User: The target is a putative Zn-dependent protease from Actinomycetes: MDTLLLEFERGRMYFEAKDYIGAARVLAEVVEAAPEQTGARLLLARAYYHSAQLRRAEAELRRVLERDPADTYACLLLGRTLQRQNRHREAQPYLRMHAAMTGAPESYGSSGSSGASGSSGASGDAAPA

The starting binder is an antibody Fv: VH: QVQLQESGPGLVKPSETLSLTCTVSGFSISYQYWHWVRQAPGKGLEWLGVIIINGKTYYNTPFTSRLTISVDTSKNQFSLKLSSVTAADTAVYYCARLRFEKGLHWGQGTLVTVSS VL: EIVLTQSPDFQSVTPKEKVTITCRASQSVVKYFHWYQQKPDQSPKLLIKHATTLVSGIPSRFSGSGSGTDFTLTINSLEAEDAATYYCQQYYNVSLTFGQGTKLEIK

Predicted starting complex, target first:
């Protein structure tokens, strides 16, 4: 019985119990011990995503894509991770790539066509509602 | 801070059952790997067994017929029973938690002497 | 069963000398391998994790090397406080095994 596999399964059990912080702690050590194990790295990124550790999720997903640029799930999750950080322009290439790789039609209202909206998001205005 | 403390009789008669309890404080016993390790006087470390997250146990081969490791989650404790002991079972017994890349977190150890 | 064999069993050493302790596994454990130090009447203390990584708070004179079946603990410029027994341990399998130990004494 492989200790690395059992430790990964322990991380998965925390994840399935929705203890995403606990899952991330376990899985971070699994990834450190076996950095080539993409399955563990992906589950770690999901744990960071669901525990709102979005910068950490992003870092792990970029490492997955460095090794396999065509990883369809990593593209999706990285795009969603960037969206949650309000980095929508940066998210679009990954979401489009995921849609192309899975054959799913994109349902986006063409984000590139919004250039006619004249939006200048330079204002840091915190207008109350 | 996680604390592990062994407890049980320090003297056990030959042919009887050695019984020890490890009390875990500062941390839940659930979802962990709980080990027993012993060290006979002047000898090296000897792994006895482990109980893992689903209650499954793995024992060192010489002990499979005599060793039982169990968990009591309501008391946050895990236990060792070693049946049919002889003088060769005299040792310091450690409970330990596997921390994977951080190694074993050891209890203080308790000496159990097997003598008439 | 993964058997770990240490060498030497015992060594008497002059301070400031370099000490090398080896551990051989009966089958590959990759790098799932630790080194511990144990002083009398104490629990073992982790020195080197994952074959080569120095544990925080452990002096830099300690180092570990190897992977697969052959592993080495090195103490550069031994100090009197390093008199102890050293154990290798594999955690490739949850059924843990230890080497038989190497006792270092200071002259």
């Amino acid at each position: 019985m492989d200790t690395l596999l059992l430790e990964f399964e322990r991380g998965r059990m925390y994840f399935e119990a929705k203890d995403y912080i606990g899952a991330a702690r376990v899985l971070a050590e699994v990834v450190e011990a076996a950095p080539e194990q993409t399955g563990a790295r992906l589950l770690l990124a999901r744990a960071y995503y669901h525990s709102a550790q979005l910068r950490r999720a992003e870092a792990e997903l970029r490492r997955v894509l460095e090794r396999d640029p065509a990883d369809t799930y990593a593209c999706l999750l990285l795009g969603r991770t960037l969206q949650r950080q309000n980095r929508h322009r940066e998210a679009q290439p990954y979401l489009r790539m995921h849609a192309a790789m899975t054959g799913a039609p994109e349902s986006y209202g063409s984000s590139g066509s919004s250039g006619a909206s004249g939006s200048s998001g330079a204002s840091g205005d915190a207008a109350p509602a | 801070q996680v604390q592990l403390q062994e407890s049980g009789p320090g003297l056990v008669k030959p042919s009887e059952t050695l019984s020890l309890t490890c009390t875990v404080s500062g941390f839940s016993i659930s979802y962990q790997y709980w080990h027993w390790v012993r060290q006979a006087p002047g000898k090296g470390l000897e792994w006895l067994g482990v109980i893992i997250i689903n209650g499954k146990t793995y024992y060192n081969t010489p002990f499979t017929s005599r060793l039982t490791i169990s968990v009591d989650t309501s008391k946050n404790q895990f236990s060792l029973k070693l049946s049919s002991v002889t003088a060769a079972d005299t040792a310091v017994y450690y409970c330990a938690r596997l921390r994977f890349e951080k190694g074993l977190h050891w209890g203080q150890g308790t000496l159990v002497t097997v003598s008439s | 069963e993964i058997v770990l064999t240490q060498s030497p069993d015992f060594q008497s050493v002059t301070p400031k000398e370099k000490v090398t302790i080896t551990c051989r596994a009966s089958q590959s454990v990759v790098k799932y391998f630790h080194w511990y130090q144990q002083k009398p009447d104490q629990s073992p203390k982790l020195l080197i994790k994952h074959a080569t990584t120095l544990v925080s708070g452990i002096p830099s004179r300690f180092s570990g090397s190897g992977s697969g079946t052959d592993f080495t603990l090195t103490i550069n410029s031994l100090e009197a406080e390093d008199a102890a027994t050293y154990y290798c341990q594999q955690y490739y399998n949850v059924s843990l095994t230890f080497g038989q130990g190497t006792k270092l004494e200071i002259k």

How does it sit on the target?

Advisor: Every structure and outcome here is a computational prediction, with no experimental measurement behind it. Numbering runs sequentially along each chain, not by an antibody scheme.

The Fv covers the target's N-terminus and two helical stretches, T3 to A17 and E29 to A33. In CDR-L3, light Y91 to V94 make backbone hydrogen bonds with target M1 and T3. CDR-H1 and CDR-H2 lie along target L6, E7, R10, M13 and Y14. In CDR-H3, heavy F100 rests against both helical stretches, while heavy E101 and K102 sit by target E29.

User: Take light K49R as the first trial. Does this variant hold on to the target more tightly?

Advisor: Seemingly yes; its predicted grip tightens. Light K49, a framework residue, only grazes target E32, whereas arginine forms a salt bridge with it, probably helped by its longer reach and broad charged tip. This variant becomes the current lead.

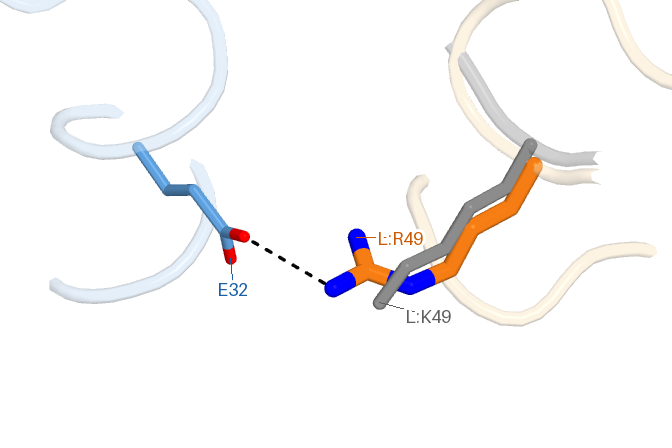
Light K49R beside target E32, with the old side chain gray, the new one orange and target residues blue. These views use one predicted model apiece and draw its polar contacts as dashes; some don't hold up in repeat predictions, and the text doesn't count them.

User: Is adding heavy E101R favourable or unfavourable for binding?

Advisor: Favourable, by a large predicted margin. Heavy E101 lies against target E29 and A33, placing one acid beside another. Arginine forms a salt bridge with target E29 and rests along E32 and A33, so the gain plausibly comes from turning repulsion into attraction. Some light chain contacts disappear, including the bridge from light R49 to target E32. The current lead now carries light K49R + heavy E101R.

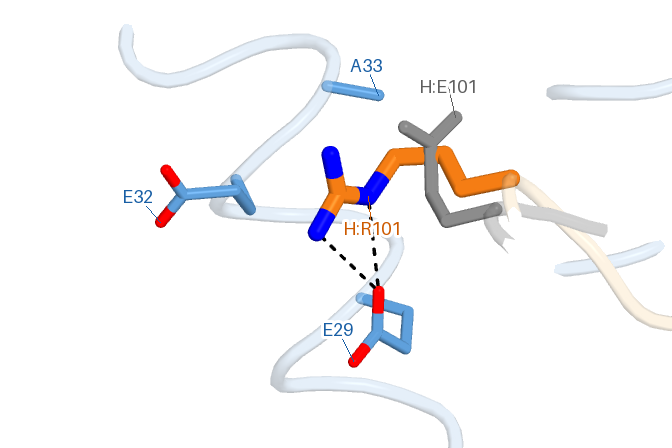
Heavy E101R with target E29, E32 and A33.

User: Does light N93K bring about stronger binding than the current lead's?

Advisor: No; predicted binding roughly matches it. Light N93 in CDR-L3 hydrogen-bonds to the backbone of target M1. Lysine trades that for a salt bridge with target D2 and keeps the backbone bond to target T3. The exchange appears even, and asparagine stays.

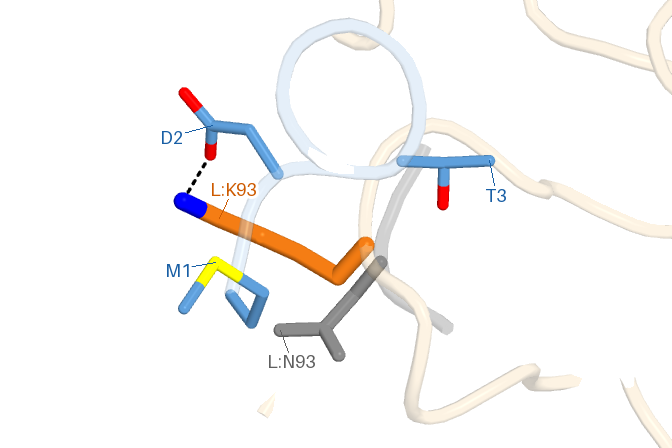
Light N93K with target M1, D2 and T3.

User: Would heavy Y58W disrupt binding to the target?

Advisor: No, modelled binding looks undisturbed. Heavy Y58 in CDR-H2 leans on target M1, and the larger tryptophan reaches target L6 too. The extra nonpolar contact brings no clear benefit, so the mutation is not kept.

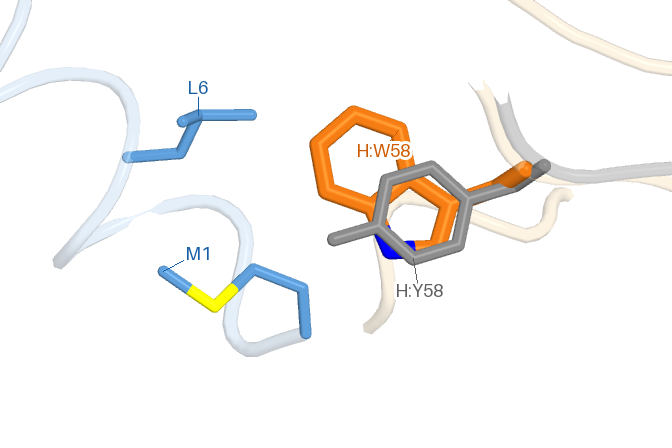
Heavy Y58W with target M1 and L6.

User: Does the heavy Y31V variant hold the target more tightly?

Advisor: Seemingly not; its predicted grip stays similar. Heavy Y31 in CDR-H1 lies against target M13 and Y14, while valine touches target R10 and Y14. Both hydrogen-bond to target R10 through their backbone, which may be why the ring is dispensable. The current lead stands.

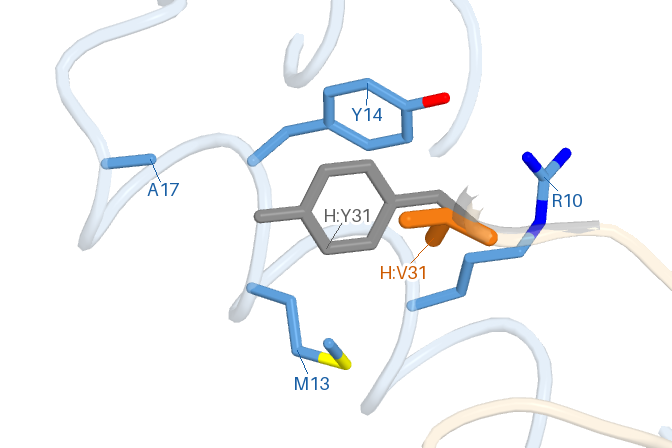
Heavy Y31V with target R10, M13, Y14 and A17.

User: Tell me whether light Y32F is favourable or unfavourable.

Advisor: Neither; it looks neutral in the predictions. Either ring at this CDR-L1 position sits against target L4 and A33, suggesting that the hydroxyl adds little. Tyrosine remains.

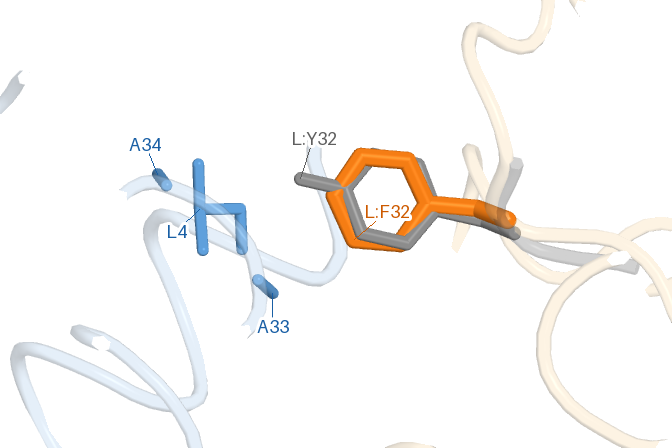
Light Y32F with target L4, A33 and A34.

User: Does heavy I53P give stronger binding than the current lead has?

Advisor: Yes, stronger binding is predicted. Isoleucine and proline at this CDR-H2 position both nestle against target R10 and M13, so the local contacts do not explain the gain. Proline restricts the backbone and may steady the loop. Elsewhere, light N93 settles against target M1 and loses its backbone bond to target T3. The current lead becomes light K49R + heavy E101R + heavy I53P.

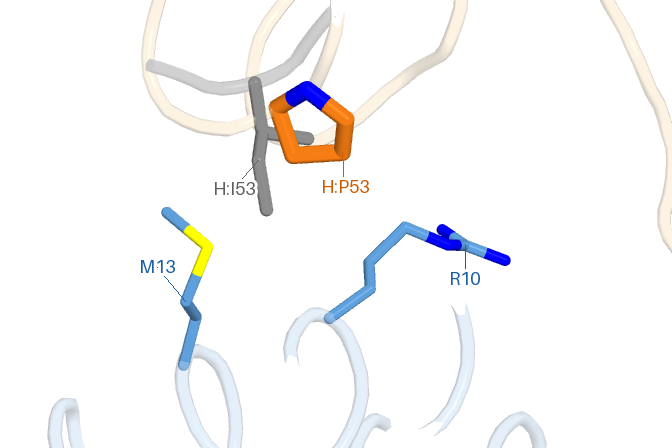
Heavy I53P with target R10 and M13.

User: Would heavy K102Y disrupt binding?

Advisor: No, computed binding is about the same. Heavy K102 forms a salt bridge with target E29, while tyrosine hydrogen-bonds to that glutamate and lies against it. A charge seems optional here, perhaps because heavy R101 already pairs with the same acid. Lysine is retained.

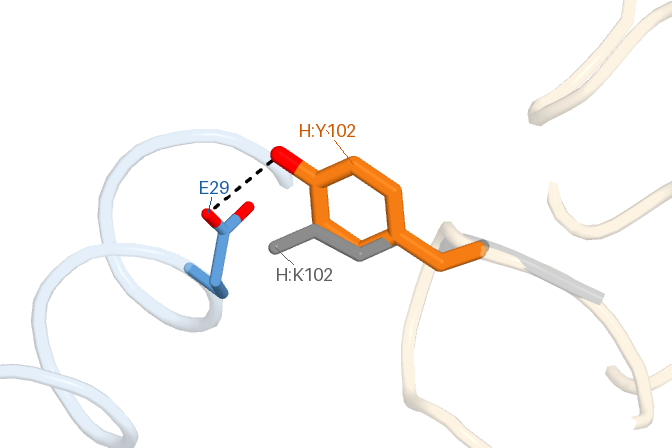
Heavy K102Y with target E29.

User: With heavy P53 in place, does light N93K tighten the hold?

Advisor: Seemingly not; the modelled grip again stays similar. Asparagine's hydrogen bond and packing with target M1 give way to a salt bridge with target D2 and a backbone bond to target T3. Light Y91 also comes to rest on target T3. Gains and losses apparently cancel, and the mutation is left out.

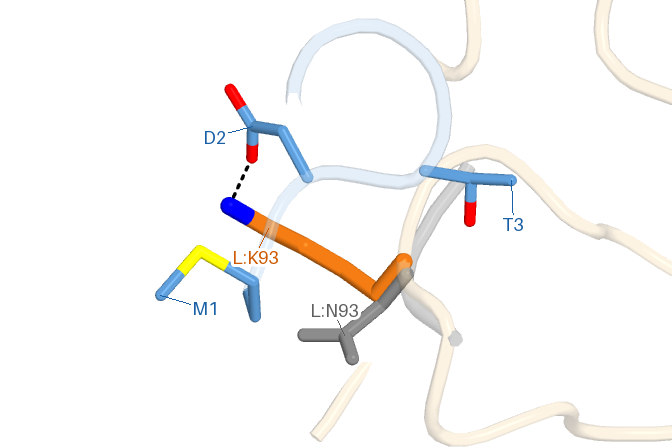
Light N93K beside target M1, D2 and T3.

User: Is heavy F100S favourable or unfavourable for binding?

Advisor: Unfavourable, with a large predicted loss. The ring of heavy F100 fits against target T3, L4, E7, E29 and A33, whereas little serine merely brushes E7 and E29. Heavy R101 also loses its bridge to target E29 and its contact with E32, and heavy I52 comes off target L6. The ring probably anchors the Fv across both helices and positions its neighbours. Phenylalanine stays.

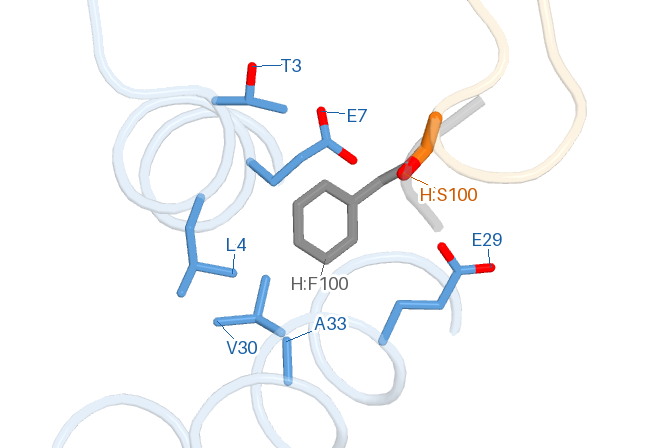
Heavy F100S with target T3, L4, E7, E29, V30 and A33.

User: Does heavy L98Y bring stronger binding than the current lead's?

Advisor: No, predicted binding weakens. Heavy L98 in CDR-H3 scarcely reaches target T3. Tyrosine makes fuller contact there, but heavy Y33 loses its packing against target E7. The bulkier ring may crowd its surroundings, costing more than the new contact gives. Leucine is kept.

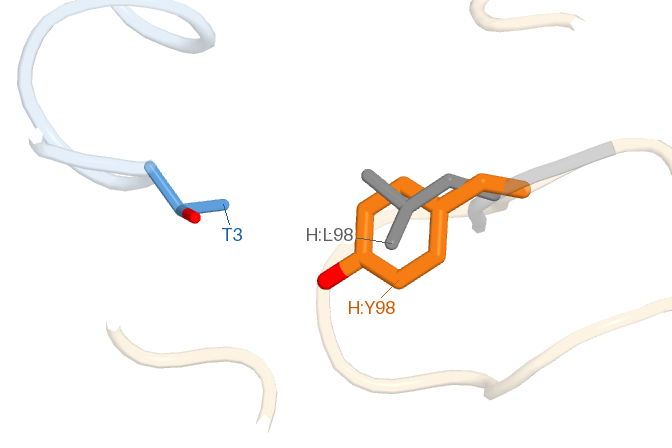
Heavy L98Y with target T3.

User: Would heavy R101H disrupt binding?

Advisor: Yes, binding is predicted to suffer. Arginine bridges to target E29 and lies along E32 and A33, while histidine only skims E29 and A33. Heavy F100 also loses contact with target A33. Being shorter and mostly uncharged, histidine is probably a poor match for this acidic patch, and it is not adopted.

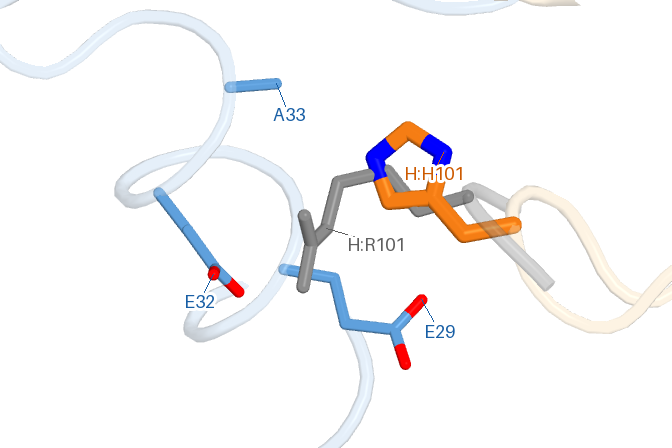
Heavy R101H with target E29, E32 and A33.

User: Does the heavy R101N variant hold on more tightly?

Advisor: Seemingly not; its computed grip loosens. Asparagine hydrogen-bonds to target E29 but lacks arginine's salt bridge and its packing along target E32 and A33. Together with the glutamate and histidine variants, this suggests that the position benefits from positive charge and length, though these trials do not separate the two. Arginine stays.

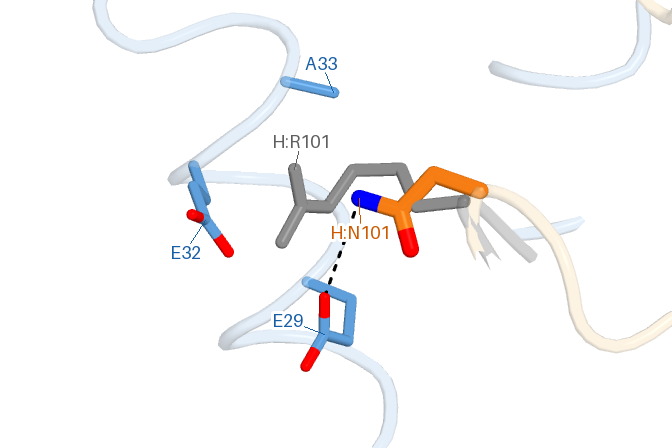
Heavy R101N with target E29, E32 and A33.

User: Say whether heavy S30K is favourable or unfavourable.

Advisor: Neither; it is predicted to be neutral. Serine and lysine at this CDR-H1 position both make only glancing contact with target Y14, so the new charge finds no partner on the target. Heavy Y33 loses its packing against target E7 here too, which suggests that this loss alone does not explain the heavy L98Y result. The current lead is unchanged.

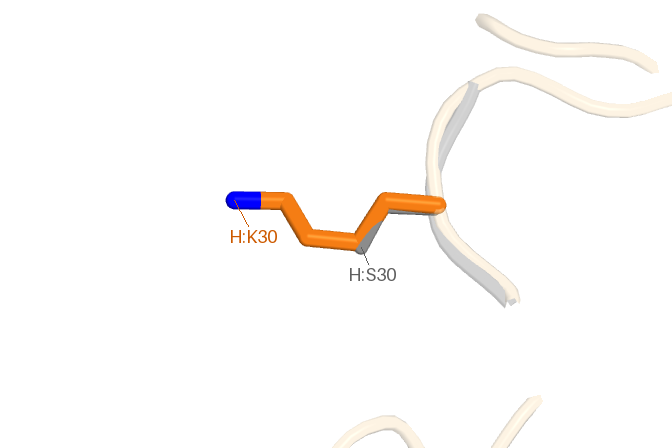
Heavy S30K, with no target residue close enough to be drawn.

User: Does heavy Y31F strengthen binding over the current lead?

Advisor: No; expected binding is about level with it. Phenylalanine preserves tyrosine's contacts with target M13 and Y14 and the backbone bond to target R10. As with valine, the exact side chain seems to matter little, and the mutation is not carried forward.

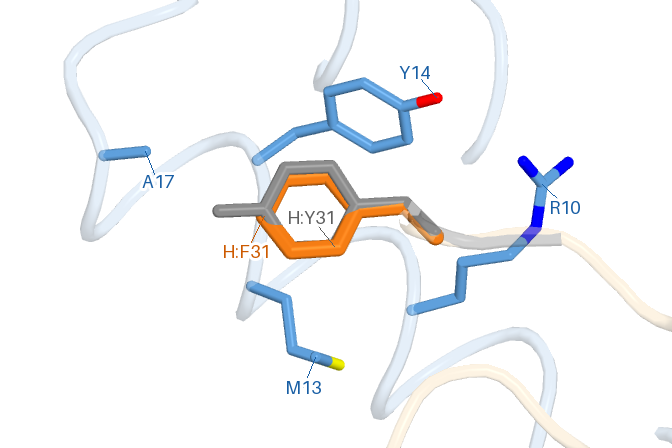
Heavy Y31F with target R10, M13, Y14 and A17.

User: Would heavy Q32K disrupt binding to the target?

Advisor: No, it looks undisturbed in the predictions. Heavy Q32 in CDR-H1 hydrogen-bonds to target Y14, whereas lysine hardly meets target R10 or Y14. Heavy R97 also ends up near the like charge of target R10. Both changes might be expected to hurt, so the contacts do not explain the neutral result. Glutamine remains.

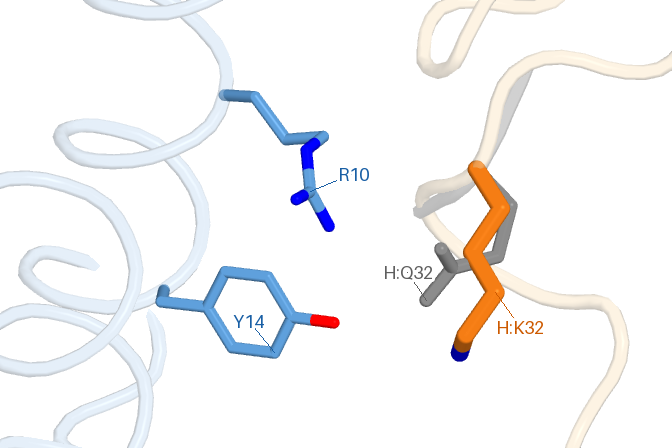
Heavy Q32K with target R10 and Y14.

User: Does the heavy K102R variant grip the target more tightly?

Advisor: Seemingly not; its predicted hold stays similar. Both side chains form a salt bridge with target E29. Lysine already reaches that partner, so arginine presumably has little to add, and the current lead stands.

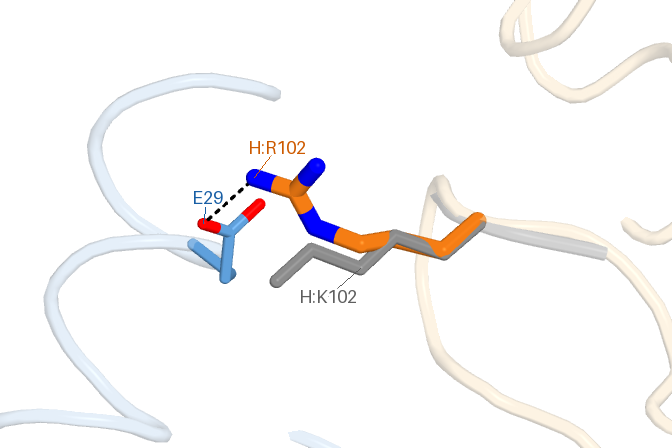
Heavy K102R with target E29.

User: Which design ranks best overall?

Advisor: The one carrying light K49R + heavy E101R + heavy I53P. Its predicted binding is far better than the starting design's, and its interface is modelled with confidence.

Its sequence is: VH: QVQLQESGPGLVKPSETLSLTCTVSGFSISYQYWHWVRQAPGKGLEWLGVIIPNGKTYYNTPFTSRLTISVDTSKNQFSLKLSSVTAADTAVYYCARLRFRKGLHWGQGTLVTVSS VL: EIVLTQSPDFQSVTPKEKVTITCRASQSVVKYFHWYQQKPDQSPKLLIRHATTLVSGIPSRFSGSGSGTDFTLTINSLEAEDAATYYCQQYYNVSLTFGQGTKLEIK

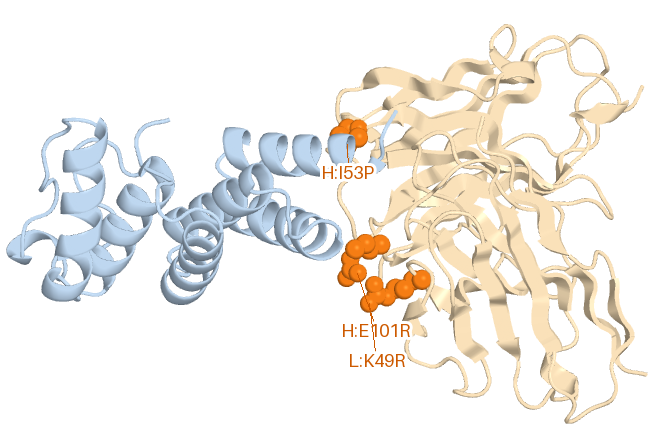
The whole final complex, with the target pale blue, the binder pale orange and side chains that differ from the start as orange spheres.

User: What does this target want from a binder?

Advisor: Above all, the predictions favour a large hydrophobic ring at heavy 100, spanning the target's two helices, and a long, positive arginine at heavy 101, facing target E29 and E32. They also favour proline at heavy 53, against target R10 and M13. Arginine outranks lysine at light 49, although its salt bridge is absent from the final model and its value alongside heavy R101 is untested.

Around this core, heavy Y33 engages target L6, E7 and R10, and the CDR-L3 backbone holds target M1 and T3, though no trial isolates their worth. Heavy 30, 31, 32, 58 and 102 and light 32 and 93 accept the substitutions tried with little predicted change, so an added contact or salt bridge does not guarantee a gain.

The predictions argue against a small polar residue at heavy 100, an acidic or shorter neutral one at heavy 101, and a bulky tyrosine in place of leucine at heavy 98.